# Fitting a minibinder to a helix of a type I restriction-modification specificity protein

The target is a Mycoplasmatota protein containing a type I restriction-modification DNA specificity domain. The site is a helical stretch where leucines and isoleucines lie among charged side chains, faced by helices 2 and 3 of a 78-residue minibinder.

Target sequence: MERLIKLSKVCDISAGLVLRRKEAQTKSEIIKTYKLITLKSLEDDGWVNSEYLDDYNSFELLDDRYLTKENDILIRLSSPYTAIKVKAEQVGFVIPSLFAIIRLNKKDIDSGYLSFVLNSDTIKKSYFKNAMGITIPVVRMQTIRETQIPMVSTTKQQIISKINDLMIREKRLHQQLTLEKEVYNKELTKRIIKGGNKNAK

Starting binder: DYEEKLKEFKEELEEALKDGDFSEPVKDFLEMIREALETMREDMNSGEGDEDLFEIAIEMIRSYFSTVAELRKEEAER

Computed backbone of the complex, before any changes:
């Protein structure tokens, strides 16, 4: 029988920055420009796509609590409630209030394992049931704090973390192949249409 | 028994990497498989291994080799 522990017992949990509070309105007000985590940059498969990061112009230096740290977990507060693990190359990005920030404060839990658990269908369904709002259902921070996490040995967590990384990479590889085929099909279609237009005056 | 399974996977991995014609994303995937196999071997050698978890992980690793074979076929058809 697996032991369950409340997420708030092993992590510090907070919301991201309400962007309007620190946003510079003119170039002269800008103290620092940060990279910004966006909904689009958070892939459903659990990885950050840096091509979709935005710039955020702040009129002050931001509190470090709103900036990504290595091994943070970010949870999208709206459907599909995807959890992602922050990698070393993704440190120092602004986290907006569209995300919960999960910061480990115990050594006996692996962030890769935790992101795997938080992406389970069971937890995502419970967040959906708790979500509020008619147009954009948003899960409550207290629901996230009260999430029950199965605790297993650190060696088991490391295996699961490695397997989770493989699962994410496998999906990205399949998606990339699909996109390459779609690009080829669109180029072929353009050449057929262009050839027909060339004959028409 | 599990040690023999890991040895077979390691041999399959090394044969795949030796052939050498994979794209960089597929090579990176193969290196990730290598790291997972090493983690599993270390867990087994620790004496704290979980046989049920190990069996599931073995089956998932087998499926990833199937994925590599599919990706190799797709890249060859380009």
């Amino acid at each position: 029988m697996e032991r369950l522990i409340k997420l708030s017992k092993v992590c510090d949990i907070s919301a991201g920055l309400v962007l309007r509070r620190k946003e510079a309105q003119t170039k002269s007000e800008i103290i620092k420009t940060y990279k910004l985590i966006t909904l689009k940059s958070l892939e459903d498969d659990g990885w950050v796509n840096s091509e979709y990061l935005d710039d955020y112009n702040s009129f002050e230096l931001l509190d470090d609590r709103y900036l990504t740290k290595e091994n943070d977990i970010l949870i999208r507060l709206s459907s599909p409630y995807t959890a992602i693990k922050v990698k070393a190359e993704q440190v120092g990005f602004v986290i907006p209030s569209l995300f919960a920030i999960i910061r480990l404060n115990k050594k006996d839990i692996d962030s890769g394992y935790l992101s795997f658990v938080l992406n389970s269908d069971t937890i995502k369904k419970s967040y959906f049931k708790n979500a509020m709002g008619i147009t954009i259902p948003v899960v409550r921070m207290q629901t996230i704090r009260e999430t029950q996490i199965p605790m297993v040995s650190t060696t088991k967590q490391q295996i699961i973390s490695k397997i989770n990384d493989l699962m994410i990479r496998e999906k990205r590889l399949h998606q990339q192949l699909t996109l390459e085929k779609e690009v080829y099909n669109k180029e072929l279609t353009k050449r057929i249409i262009k050839g027909g237009n060339k004959n028409a005056k | 028994d599990y040690e023999e399974k890991l040895k077979e996977f390691k041999e399959e991995l090394e044969e795949a990497l030796k052939d050498g014609d994979f794209s960089e994303p597929v090579k990176d995937f193969l290196e990730m498989i290598r790291e997972a196999l090493e983690t599993m071997r270390e867990d087994m050698n620790s004496g704290e291994g979980d046989e049920d978890l190990f069996e599931i992980a073995i089956e998932m690793i087998r499926s990833y080799f199937s994925t590599v074979a599919e990706l190799r076929k797709e890249e060859a058809e380009r």

All structures and binding changes here come from computer prediction, not from laboratory measurement. Each variant is built on and compared with the incumbent, the best design so far. Mutations always refer to the binder.

## The loop and the helical faces

Q: What happens with D50→I in the loop and M60→F in helix 3?

A: Binding is predicted to weaken sharply. Binder D50 forms a salt bridge with target K156, which isoleucine cannot make, while M60 rests against target I163 and M167. The variant has no reliable docked position, so its contacts are unknown.

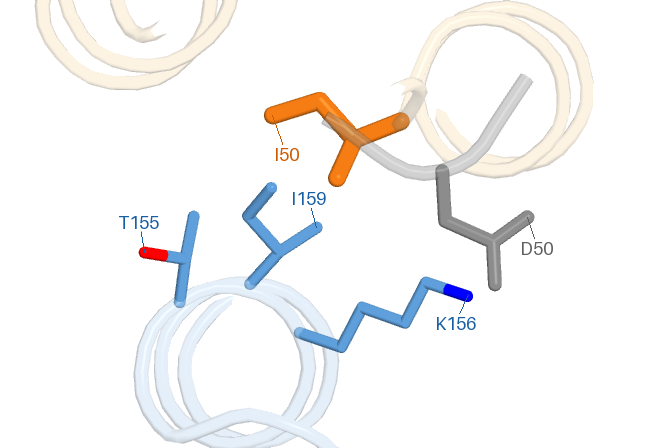
D50→I near target T155, K156 and I159, with old side chains gray, new ones orange and target residues blue in all close-ups. Dashes in these pictures mark polar contacts in a single prediction; the text counts only contacts that most of the models share.

Q: What about F29→L in helix 2 with D50→P?

A: This is expected to be a much weaker binder. The F29 ring spans target L166, R169, E170 and L173. Leucine offers less surface and proline removes the loop's charge, but without a trustworthy pose the effects cannot be separated.

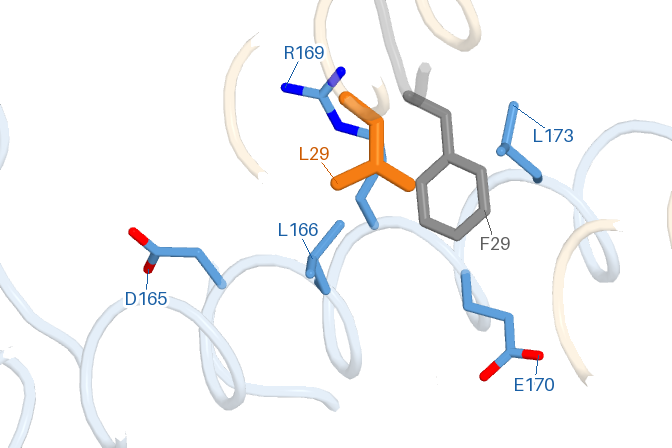
F29→L, overlaid on the earlier pose, near target L166, R169, E170 and L173.

Q: How do two loop mutations, E48→M and D50→S, fare?

A: Predicted binding falls steeply, and docking is again uncertain. Binder E48 has no stable target contact beforehand. All three variants replace D50, suggesting that its pairing with target K156 matters, though it never changes alone.

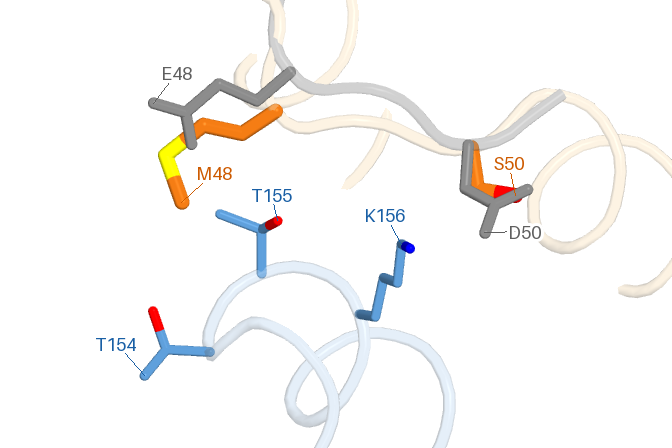
E48→M and D50→S, overlaid on the earlier pose, near target T154, T155 and K156.

Q: What do D43→Q in helix 2 and T67→L in helix 3 do?

A: They are predicted to strengthen binding greatly, and this variant becomes the incumbent. Like the aspartate, Q43 touches target T155 and I159, but the longer side chain hydrogen-bonds to both the T155 backbone and Q158. L67 trades threonine's hydrogen bond with target E170 for packing across E170, L173 and H174. Either broader fit could account for the gain.

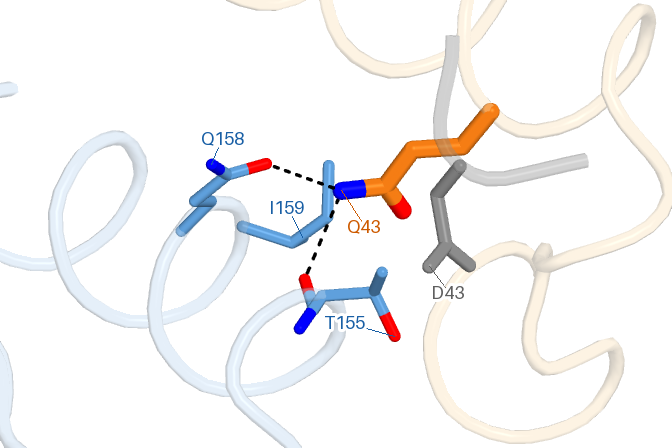
D43→Q beside target T155, Q158 and I159.

Q: What follows from M60→Q and S63→R, both in helix 3?

A: The result is expected to be a stronger binder and takes over as incumbent, retaining Q43 and L67. Q60 gives up methionine's contacts with target I163 and M167. R63 forms a salt bridge with target E170, where serine made no lasting contact. That charge pair plausibly outweighs the lost packing, though neither mutation is tested alone.

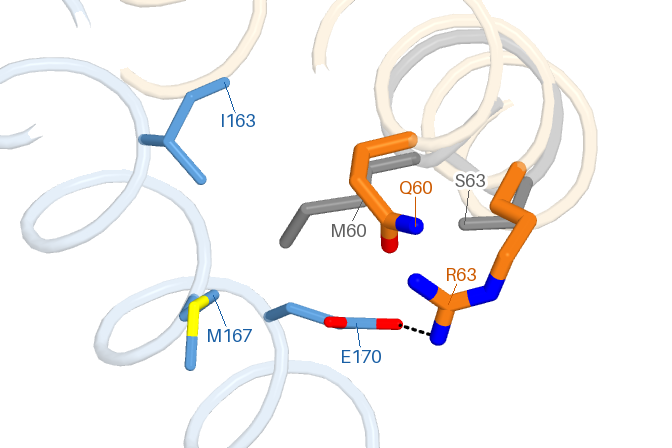
M60→Q and S63→R near target I163, M167 and E170.

## Around target L166 and L173, and toward the helix ends

Q: What is the effect of E35→S in helix 2 and E74→F late in helix 3?

A: Predicted binding is essentially unchanged, so the incumbent stays. At binder position 35, a salt bridge to target K162 becomes a hydrogen bond. F74 keeps the contact with target L177, adds K181 and Y184, and removes a negative charge near E180. Gains and losses may cancel.

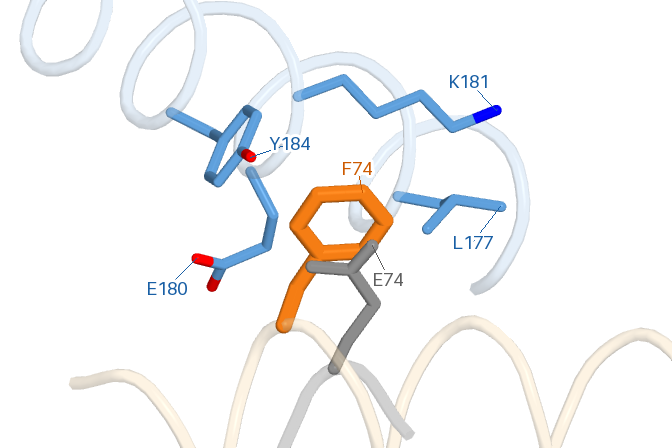
E74→F beside target L177, E180, K181 and Y184.

Q: And if E74→F comes with F29→Y in helix 2?

A: This pair is predicted to weaken binding substantially. F74 settles much as before, while Y29 keeps target R169 and L173 but loses L166 and E170. Binder Q43 also loses its hold on target Q158 and I159. Since the previous variant tolerates F74, tyrosine is the likelier cause.

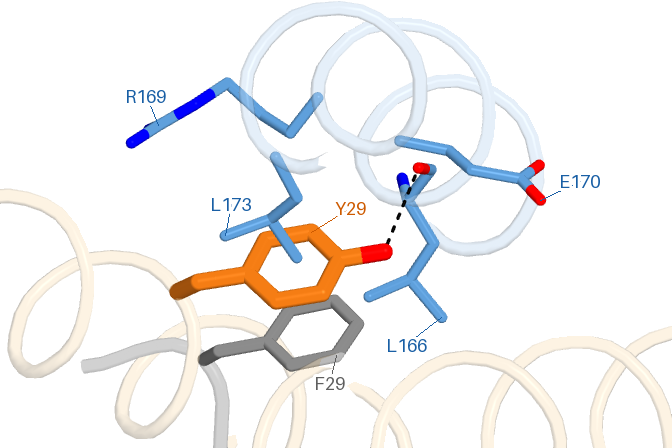
F29→Y near target L166, R169, E170 and L173.

Q: How does F29→Y do alongside its neighbor D28→E?

A: A far weaker binder is expected. E28 forms a salt bridge with target R169, which aspartate only grazes, and this time Y29 retains the phenylalanine's partners. The contacts do not explain the drop. Both tyrosine variants fare poorly, so a hydroxyl may be costly against this partly nonpolar patch.

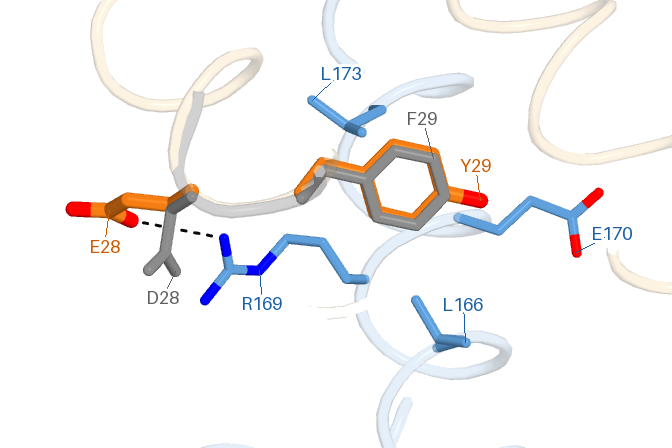
F29→Y and D28→E near target L166, R169, E170 and L173.

Q: What comes of P25→F and F29→V, a turn apart in helix 2?

A: Binding is predicted to be much weaker, with no dependable pose. Binder P25 only skims target R169, L173 and Q176. Valine is probably too short to replace the ring at 29, although the new bulk at 25 could also interfere.

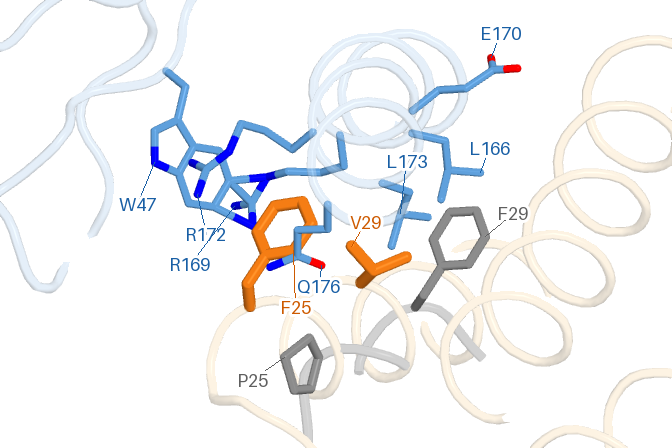
P25→F and F29→V near target L166, R169, L173 and Q176.

Q: What about L53→Y and F54→L, early in helix 3?

A: The model predicts a large loss of binding. Y53 keeps leucine's contacts with target K156 and I159 but misses I160, while L54, like the phenylalanine, touches I159. Binder D50 stops packing against target K156, and binder E48 loses the incumbent's hydrogen bond to T155. Moving the aromatic bulk may unsettle this corner.

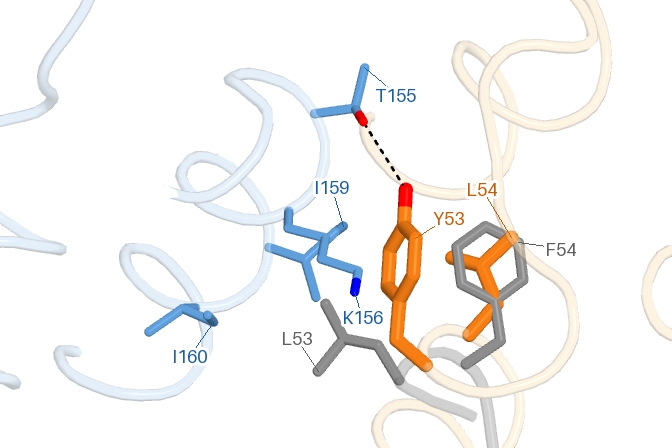
L53→Y and F54→L near target K156, I159 and I160.

Q: What happens with M32→K in helix 2 and E75→S near the C-terminus?

A: Expected binding stays about level, and neither mutation is kept. Methionine touches target D165, L166 and R169; lysine retains only R169, bringing like charges together. Binder I33 gains contact with target L166, perhaps compensating. S75 gives up only a glancing touch on target Q176.

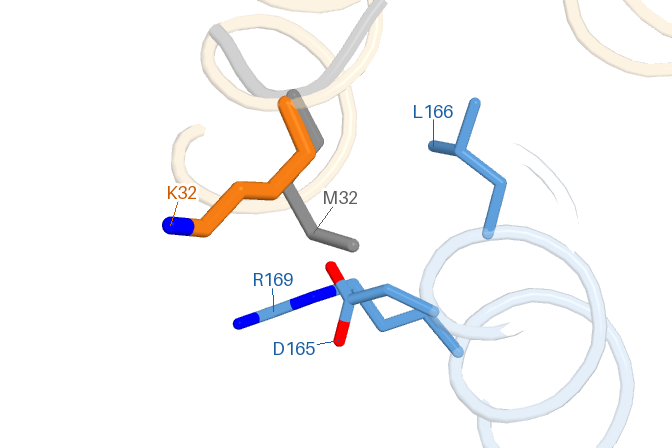
M32→K near target D165, L166 and R169.

## Along helix 3 and its surroundings

Q: How do A57→Y and L67→N, both in helix 3, fare?

A: They are predicted to weaken binding considerably. N67 hydrogen-bonds to target E170, as the original threonine does, but loses L173 and H174, suggesting that nonpolar coverage is worth more here. Y57 extends alanine's contact with target I163 to I159, while binder Q43 and L53 lose I159, so crowding may contribute.

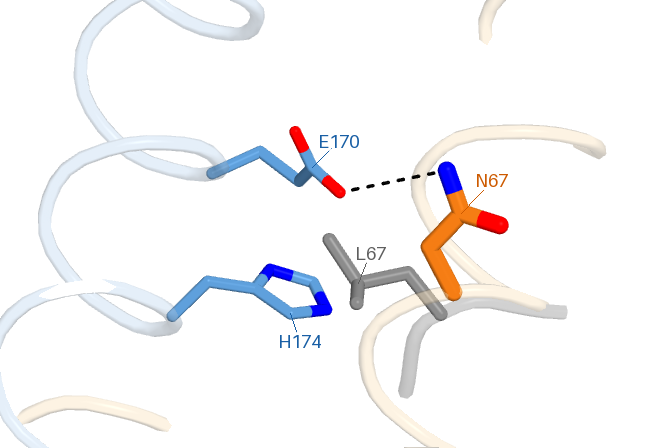
L67→N near target E170 and H174, with the old binder overlaid on the new pose.

Q: What do E35→Y in helix 2 and R78→N at the C-terminus do?

A: This is expected to be a much weaker binder, and it cannot be placed reliably. Binder R78 only brushes target E180 in the incumbent, whereas E35 pairs with target K162. The earlier serine variant survives without that salt bridge, so lost charge alone is an incomplete explanation.

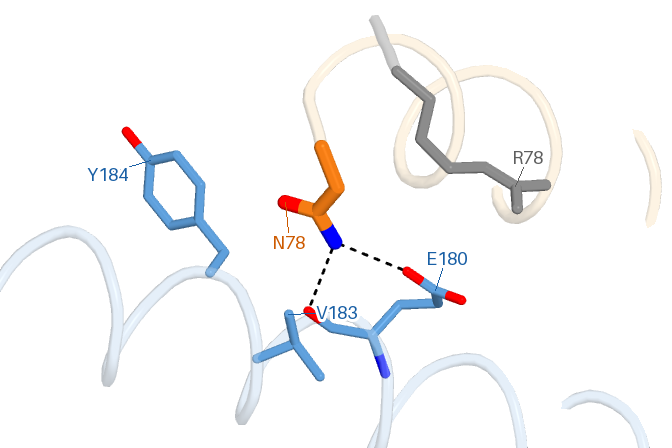
R78→N near target E180, V183 and Y184.

Q: What about E48→P in the loop with R63→L in helix 3?

A: Predicted binding drops markedly. The hydrogen bond from binder E48 to target T155 disappears, as does the salt bridge from binder R63 to target E170, and neither replacement finds a stable partner. Either loss could matter, and proline may also constrain the loop.

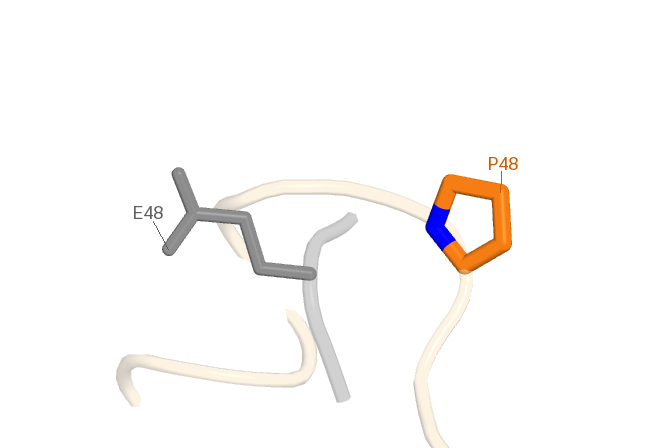
E48→P, with the old binder overlaid on the new pose and no target residue close enough to draw.

## The faces opposite target R169 and I159

Q: What is the effect of D28→N and F29→K in helix 2?

A: The pair is predicted to weaken binding severely, leaving the pose unresolved. Binder D28 has only a marginal contact with target R169. Lysine at 29 would replace a ring with a positive charge near that arginine and target L166 and L173, probably a poor match.

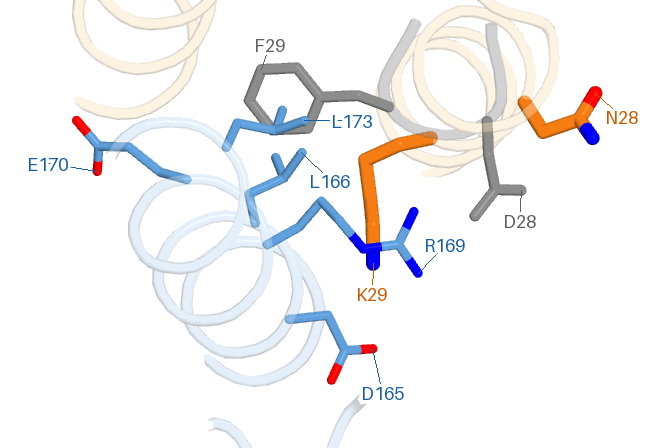
F29→K and D28→N, overlaid on the earlier pose, near target L166, R169 and L173.

Q: How do T39→K in helix 2 and E70→Y in helix 3 fare?

A: A far weaker binder is expected, with no convincing docking. Binder T39 touches target I159, and lysine would add positive charge near target K162. Tyrosine cannot preserve the salt bridge to target K181 made by E70, which also touches L177. Either could be responsible.

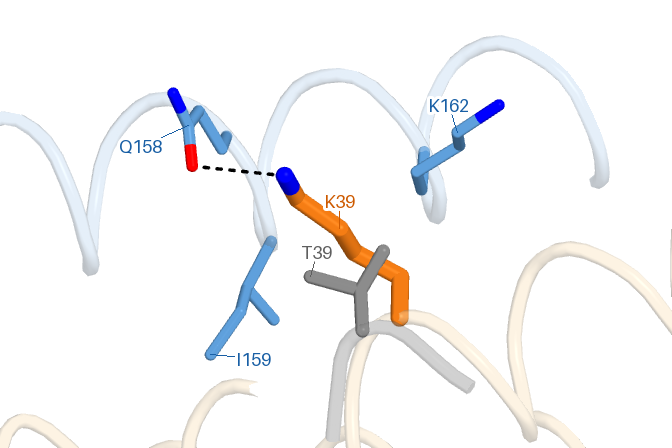
T39→K near target Q158, I159 and K162.

Q: What follows from P25→Y in helix 2 and L67→I in helix 3?

A: Binding is predicted to suffer a large decline. Y25 turns proline's faint contacts into packing against target R169 and R172. I67 keeps target L173 and H174 but loses E170, as does binder F29. Leucine's branching may fit better, though the tyrosine could equally disturb the fit.

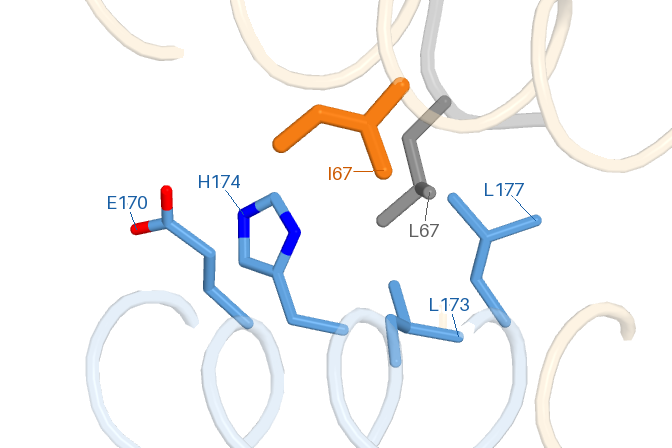
L67→I beside target E170, L173, H174 and L177.

Q: What happens with D28→W in helix 2 and A57→V in helix 3?

A: This variant is expected to bind much more weakly. W28 goes beyond aspartate's light touch on target R169 to reach W47 and K87, and V57 adds target I159 to I163. However, binder M32 loses target L166, and binder Q43 loses Q158 and I159. The extra bulk may displace more useful contacts.

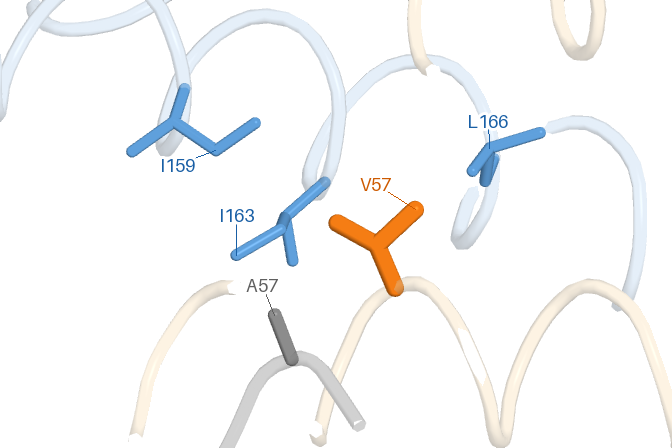
A57→V near target I159, I163 and L166.

## What the target wants

The best design carries D43→Q, M60→Q, S63→R and T67→L. It has a confidently modelled interface and is predicted to bind far more strongly than the starting design.

Final binder: DYEEKLKEFKEELEEALKDGDFSEPVKDFLEMIREALETMREQMNSGEGDEDLFEIAIEQIRRYFSLVAELRKEEAER

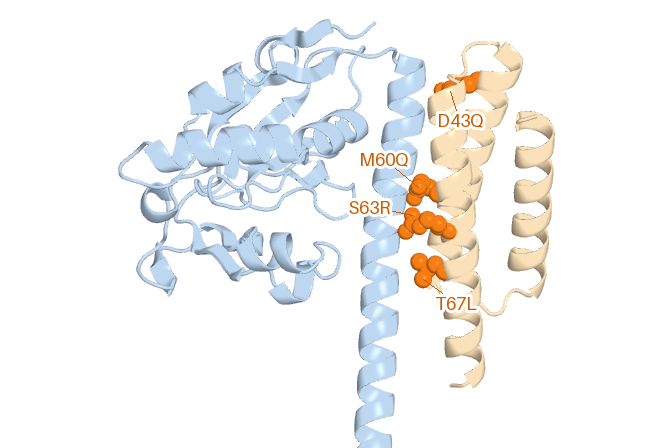
The final complex, with the target pale blue, the binder pale orange and side chains that differ from the start as orange spheres.

The predictions favor nonpolar coverage of the target's helix. Binder F29 covers target L166 and L173, and every variant replacing it, even with tyrosine, fares much worse. Leucine suits binder position 67, against target L173 and H174. Around target I159 and I163, the favored arrangement is binder L53, F54 and a small A57.

They also favor polar partners beside this strip: binder Q43 for target T155 and Q158, and binder D50, R63 and E70 opposite target K156, E170 and K181, respectively. Binder positions 32, 74 and 75 appear more forgiving.

The predictions argue against removing those charge pairs or adding bulk at binder positions 25, 28 and 57, even when it creates new contacts. Because every variant carries two mutations, these preferences for individual positions remain inferences.